Q: How does a small helical protein grip a surface where greasy side chains lie among charged ones? That is the problem posed by this site on an ATP-binding cassette domain-containing protein from an Oscillospiraceae bacterium.

The target sequence: MGGAKIMTKLSQVSLVFDGKPVIDQLSYSFPDKGIFAIMGPSGCGKTSLLRLLAGLEQPSTGNVMRSHHRVAVAFQEPRLLPWLNCEENLKLVLSEVENMPKTVSYWLEALELTEAAKQLPNTLSGGMQQRLSLARALAFGGDLLLLDEPFSALDRPLKERIAPRIKAVAQQALVILVTHDREEAELLSATVLNCIGTPLRALEKDE

The starting binder, a 78-residue minibinder: MKEYDVSKPEELEEIVRFFGSKEGYSEEEQKKMVEIFKRMKEEYEKTDDPELKFYLKLAIKAFADFINKMIERAKAKQ

Folding the sequences together gives this model.
């Protein structure tokens, strides 16, 4: 009978780097959609948690269950394809011909990159590169989006304009972001999860 | 009915030439698609950066899906 579907679950997950524990026996279950903001002090394990969820790290012990078919990530570093311009970087993550021009135009406009569409990444400011990386993750969509400080390069007016569009994406996807800024979580109406412990031992809802 | 493998260079060029022209892509656009895909696979093998590999893998899969949908549309029109 009904109830939130669990699509992503950490079961007693630990992560150790060079003998240093970063995550220690963390358990948490995420539903299949919605927006969650993971908050905590620098170095608390937030980015490592995102990398585990993305499948870029394997837990030292425990298990990460991830049933999502299509995962997109906006990393802290943009990781743009340097030989492709802005438009081309977005097109590469899209597979639907009929919607491709509209989707590319939509996200370039949404993140104020339309005038830079034909520029290569090395001609962009660092802030523009970060906005392009976010645009790429949003354009891909998918059913799991993992965003590491996605608003750090956005001014307040742009954050306010993009937040409703991320909320719309979250009607069809699970969005998990790492942020240090509570106002960003509020703009997204995100469920706030506070990091507990060093090493990270729990995630607690802020309500 | 012929099944295409986008990972094989010879088949990729044939697929893009045949189905790309049916979809209205110019010869120049077709060549660019093939060049981009080949470059992505080369960079995937070359890079040690797991985050860049993540996006290259994602892009390579999206391209394969794009091509397969193009083929499916061509078959449905017949």
């Amino acid at each position: 009978m009904g109830g939130a579907k669990i699509m992503t679950k950490l079961s007693q997950v630990s992560l150790v780097f060079d003998g240093k524990p970063v995550i220690d026996q963390l358990s948490y279950s995420f539903p299949d959609k919605g927006i969650f903001a993971i908050m905590g002090p620098s170095g608390c394990g937030k980015t490592s948690l995102l990398r585990l969820l993305a499948g870029l790290e394997q837990p030292s012990t425990g298990n990460v269950m991830r049933s999502h078919h299509r995962v997109a990530v906006a990393f802290q570093e943009p990781r743009l394809l340097p030989w492709l311009n802005c438009e081309e970087n977005l097109k590469l993550v899209l597979s639907e011909v009929e919607n491709m021009p509209k989707t590319v135009s939509y996200w370039l406009e949404a993140l104020e990159l339309t005038e830079a569409a034909k520029q290569l990444p090395n001609t962009l400011s660092g802030g523009m590169q970060q906005r392009l990386s976010l645009a790429r993750a949003l354009a891909f969509g998918g059913d799991l989006l993992l965003l590491d400080e996605p608003f750090s390069a956005l001014d307040r007016p742009l954050k306010e304009r993009i937040a409703p569009r991320i909320k719309a994406v979250a009607q069809q996807a699970l969005v998990i972001l790492v942020t240090h800024d509570r106002e960003e979580a509020e703009l997204l109406s995100a469920t706030v999860l506070n990091c507990i412990g060093t090493p990270l031992r729990a995630l607690e809802k802020d309500e | 009915m012929k099944e295409y493998d986008v990972s094989k260079p010879e088949e990729l060029e044939e697929i893009v030439r045949f189905f790309g022209s049916k979809e209205g892509y110019s010869e120049e656009e077709q060549k660019k698609m093939v060049e981009i895909f080949k470059r992505m696979k080369e960079e995937y093998e070359k890079t040690d950066d797991p985050e860049l590999k993540f996006y290259l893998k994602l892009a390579i899969k999206a391209f394969a899906d794009f091509i397969n949908k193009m083929i499916e549309r061509a078959k449905a029109k017949q």

A: It has to cover the nonpolar patches without stranding the charges. Here binder helix 2 lies against target L81, W83, L84 and E88, while helix 3 runs from target R79 past F75 and V93 to V97. Every structure and binding outcome discussed here is a computed prediction, not an experimental measurement.

Q: Binder F63, in helix 3, has no steady target contact. How does F63→M look for binding?

A: Unremarkable, with predicted binding unchanged. Methionine finds no steady partner either, and the parent, meaning the best design so far, keeps F63.

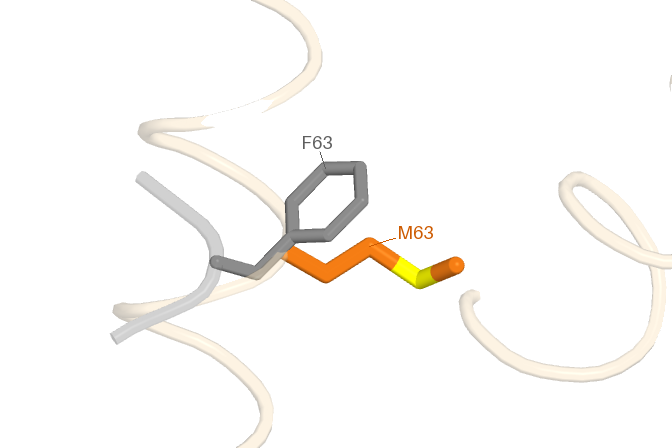
F63→M, with no target residue near enough to draw; close-ups show old side chains in gray, new ones in orange and target residues in blue. Dashes in these pictures mark polar contacts in a single prediction; only those that persist from model to model count as bonds in the text.

Q: Binder F19, in helix 1, also lacks a steady contact. Evaluate F19→L: better binder, worse binder, or equivalent?

A: Better binder, by prediction, so L19 is carried forward. Leucine makes no steady contact itself, but binder M70 now rests on target V97. The smaller side chain may let the helices settle differently.

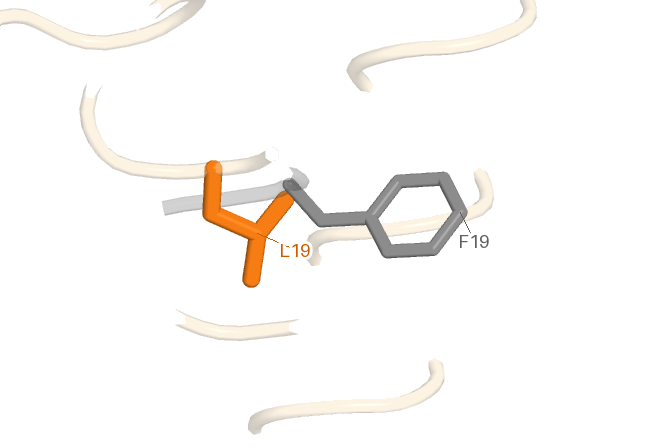
F19→L, with no target residue close enough to show.

Q: Binder M40, in helix 2, rests on target L92. How does M40→L stack up against the parent?

A: Roughly level in predicted binding. Leucine keeps that contact, so either nonpolar side chain seems to serve. M40 stays.

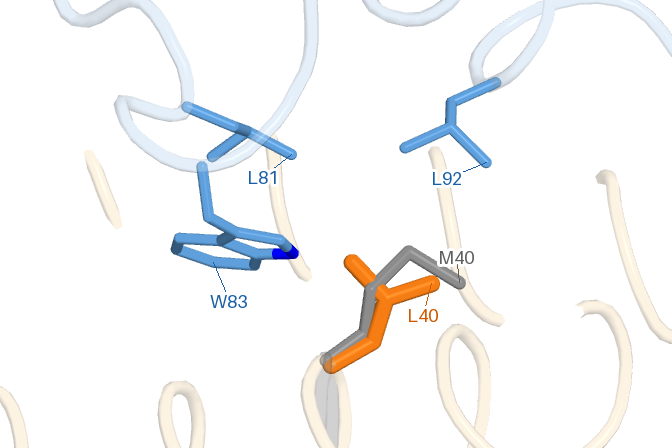
M40→L beside target L81, W83 and L92.

Q: Binder A62, in helix 3, sits against target V93. How does A62→N look?

A: Poor; predicted binding deteriorates. Asparagine still meets V93 and hydrogen-bonds to the backbone of target L92 and V93, while binder K69 gains a salt bridge to target E96. However, binder Y55 loses V93 and binder F66 loses E96. The larger side chain may disturb a close fit.

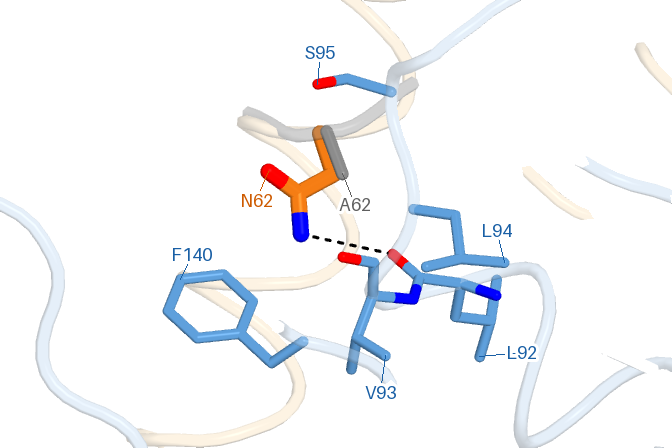
A62→N near target L92, V93, S95 and F140.

Q: Binder E43 lies on target W83. Binder Y55 hydrogen-bonds to the backbone of target V73 and touches V73, F75, V93 and R136, and binder R73 touches target V97 and pairs with E98. Evaluate E43→I/Y55→E/R73→W.

A: A far worse binder in the prediction, and in a different pose. I43 and E55 have no steady contacts, and W73 lands on target L56. A charge at 55 plausibly suits its largely nonpolar surroundings badly, but no single replacement can be blamed.

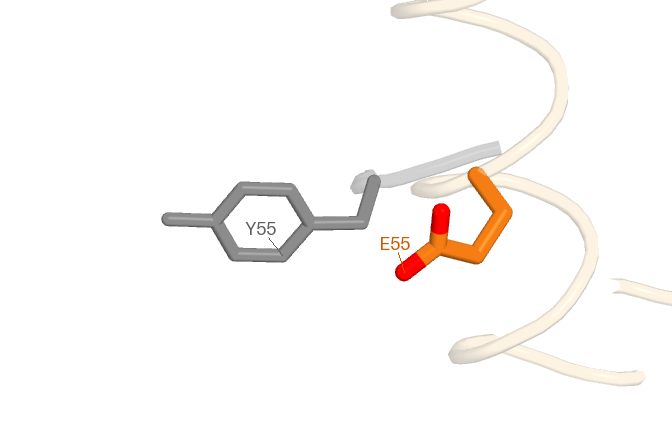
Y55→E, with the old binder laid onto the new pose and no target residue near enough to draw.

Q: How does Y55→L, which replaces that same well-connected tyrosine, stack up against the parent?

A: Ahead of it in predicted binding, and L55 joins L19 in the parent. Leucine lies against target R79 and R136, giving up the backbone hydrogen bond. A compact nonpolar group may fit better along the hydrocarbon stems of these arginines.

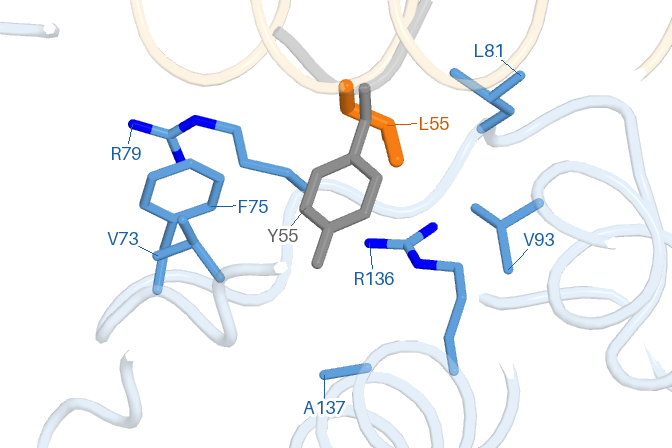
Y55→L among target V73, F75, R79, V93 and R136.

Q: Back at binder A62, against target V93, how does A62→Y look?

A: Very poor; predicted binding deteriorates sharply. Tyrosine touches target V93 and F140, and binder K69 pairs with target E96, but K69 loses V97 and binder L58 loses V93. As with asparagine, added bulk probably pushes the neighbors out of place.

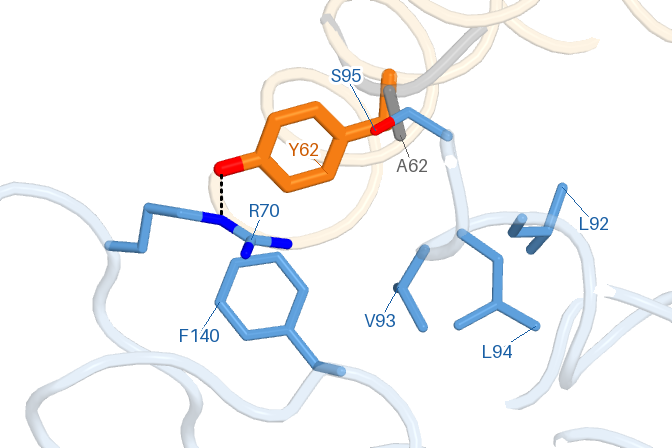
A62→Y near target L92, V93 and F140.

Q: Binder E43 touches target W83, binder F54 covers target L56, V71, V73 and F75, and binder A59 meets target L92. Evaluate E43→V/F54→Q/A59→L.

A: A far worse binder by prediction, with no reliable placement from which to read contacts. Glutamine may leave a greasy patch poorly covered, or leucine may crowd L92, but the effects cannot be separated.

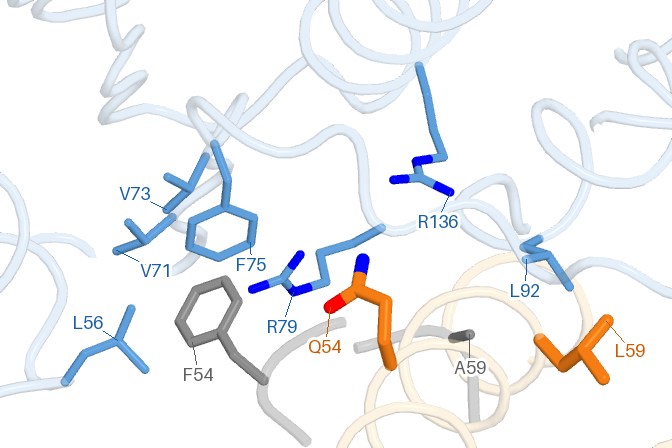
F54→Q/A59→L laid onto the parent's pose, near target L56, V71, V73, F75 and L92.

Q: How does E43→K, reversing the charge beside target W83, stack up?

A: Roughly level with the parent in predicted binding. Lysine only grazes W83, and binder L58 loses target V93. The sign of the charge seems to matter little here, and E43 stays.

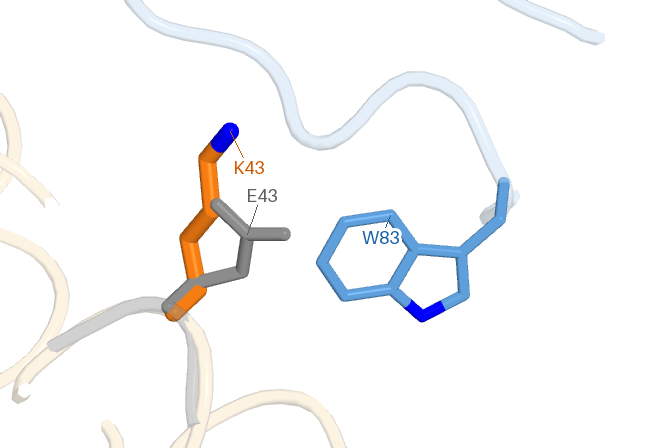
E43→K beside target W83.

Q: Binder R73, late in helix 3, touches target V97 and forms a salt bridge with E98. How does R73→Y look?

A: Unremarkable; computed binding is about the same. Tyrosine hydrogen-bonds to E98, perhaps making up for the salt bridge, while binder D49 stops packing against target R79. R73 stays.

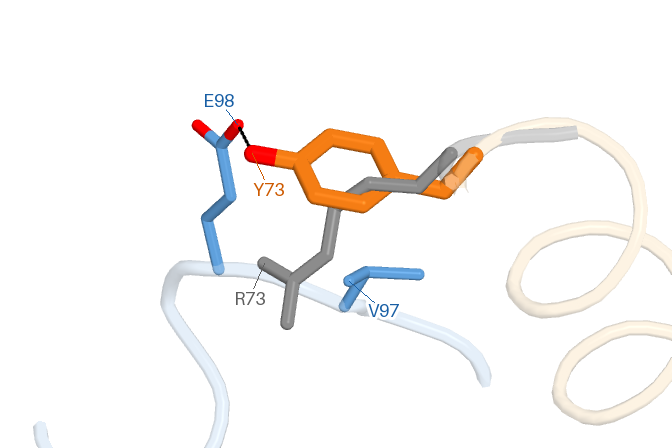
R73→Y beside target V97 and E98.

Q: In helix 3, binder L52 grazes target R79 and L81, binder L58 rests on target V93 and F140, and binder D65 brushes target S95. Evaluate L52→D/L58→Y/D65→N.

A: A far worse binder, as modelled. D52 gains a salt bridge with R79, but Y58 keeps only F140 and N65 has no steady contact. Binder D49 and K69 also lose their packing on target R79 and V97. Poorer nonpolar fit may outweigh the new charge pair, though no replacement is isolated.

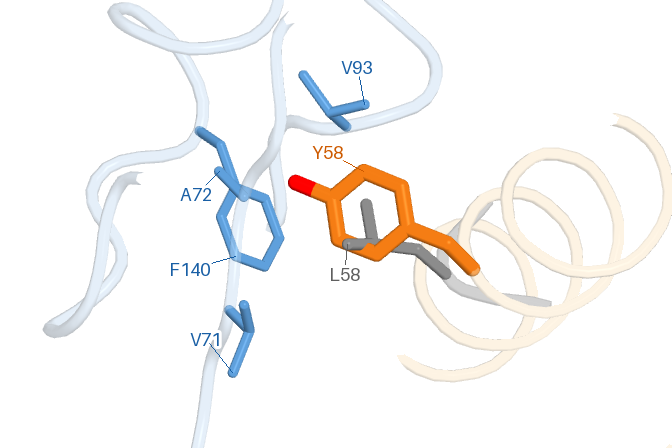
L58→Y near target V71, A72, V93 and F140.

Q: Binder E51, early in helix 3, forms salt bridges with target R51 and R79 and touches F75. How does E51→A stack up?

A: Roughly level in predicted binding, so E51 stays. Alanine still touches F75 and R79, and binder L52 takes over from D49 in packing against R79. The lost bridges may be worth little because water competes for the charges.

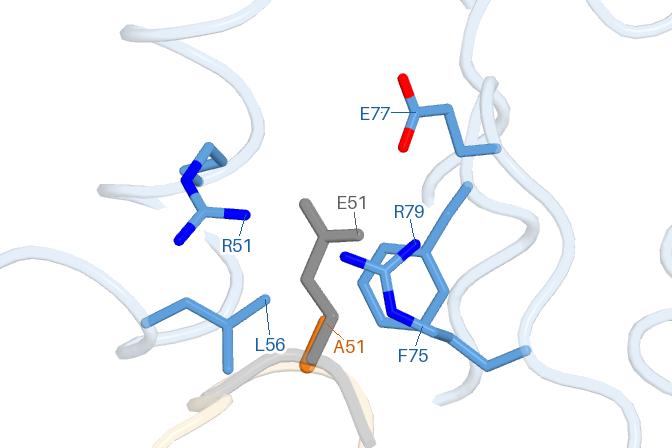
E51→A near target R51, F75 and R79.

Q: Binder D49, in a loop, pairs with target R79. In helix 3, binder P50 grazes target L56 and binder K69 touches target V97. How does D49→Y/P50→M/K69→Y look?

A: Very poor; predicted binding falls steeply, and no dependable pose emerges. Aspartate followed by proline often starts a helix well, so the damage could involve the binder's own shape as well as the lost charge pair. The cause remains unresolved.

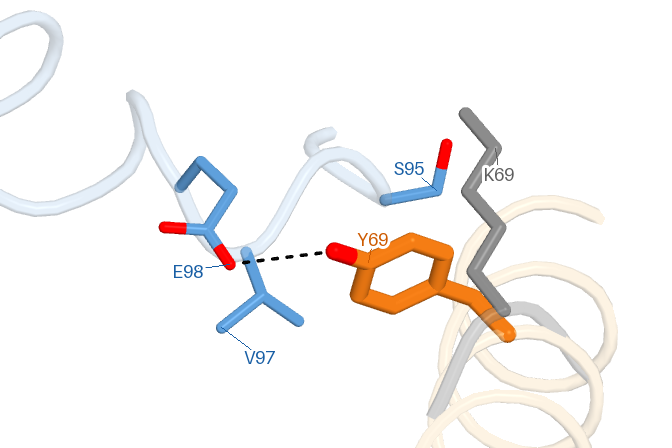
K69→Y near target S95, V97 and E98.

Q: In helix 2, binder K32 pairs with target E88 and binder M33 has no steady contact. Binder A62 still sits on target V93. Evaluate K32→R/M33→N/A62→S.

A: Better binder, by prediction, and all three are carried forward. R32 keeps the salt bridge and hydrogen-bonds to the backbone of target W83, N33 hydrogen-bonds to target K91, and S62 stays on V93. Binder I36 gains target E88, and binder F63 and F66 gain K91, though binder K69 loses V97. The added polar links may seat helix 2 better while serine is small enough to fit, but the credit belongs to the set.

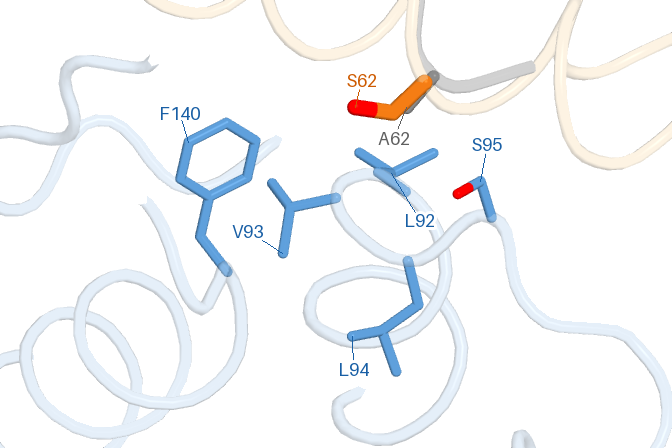
A62→S near target L92, V93 and F140.

Q: Binder Y25, in a loop, has no steady target contact. How does Y25→L stack up?

A: Behind the parent in predicted binding. Leucine makes no steady contact either, yet binder N33 and F63 lose target K91, and binder M40 loses target L92. The tyrosine, which stays, may brace the helices from behind.

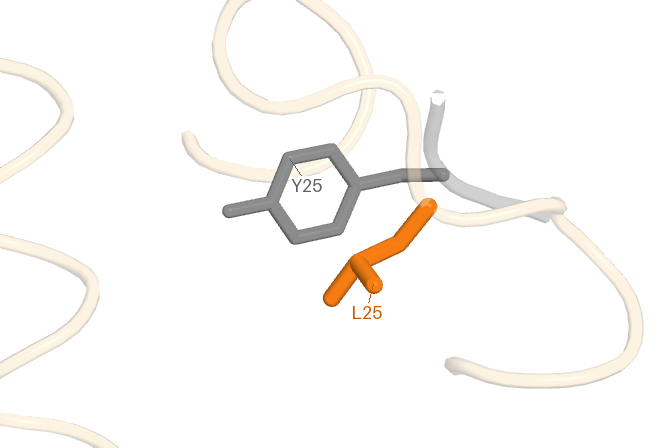
Y25→L, with no target residue within drawing range.

Q: Binder D65 only brushes target S95. How does D65→E look?

A: Unremarkable, with predicted binding unchanged. Glutamate brushes S95 just as lightly, so the extra length seems to add nothing. D65 stays.

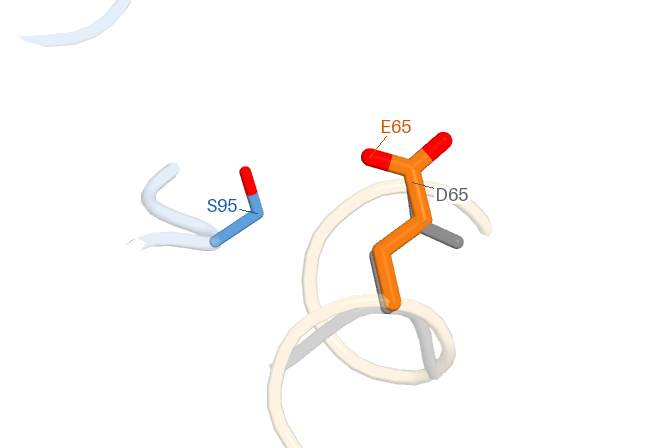
D65→E beside target S95.

Q: Which design is best overall?

A: The one carrying F19→L/K32→R/M33→N/Y55→L/A62→S. It is predicted to bind far better than the start, with a confidently modelled interface.

Its sequence: MKEYDVSKPEELEEIVRFLGSKEGYSEEEQKRNVEIFKRMKEEYEKTDDPELKFLLKLAIKSFADFINKMIERAKAKQ

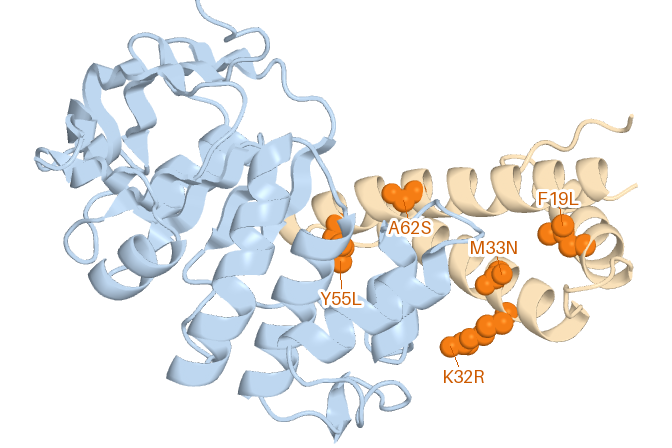
The final complex, with the target pale blue, the binder pale orange and the side chains that differ from the start as orange spheres.

Q: What does this target want from a binder?

A: The predictions favor a nonpolar face on helix 3. Binder F54 covers target L56, V71, V73 and F75, binder L55 lies along target R79 and R136, and binder L58 meets target V93 and F140. Further along, binder F63, F66 and M70 cover the stretch from target K91 to M100. Position 62, against target V93, is best kept small, as alanine or serine.

On helix 2, they favor nonpolar binder I36 and M40 over target L84, L81 and L92, with R32 and N33 as polar partners for target E88 and K91. Away from the interface, they favor leucine at binder 19 and tyrosine at 25. Binder 43, 51, 65 and 73 each tolerate a replacement without predicted gain.

The predictions argue against bulk at 62 and, less certainly because other replacements came along, against glutamine at 54, glutamate at 55, tyrosine at 58 or replacing D49 and P50. A new hydrogen bond or salt bridge seems a poor trade when it costs the surrounding fit.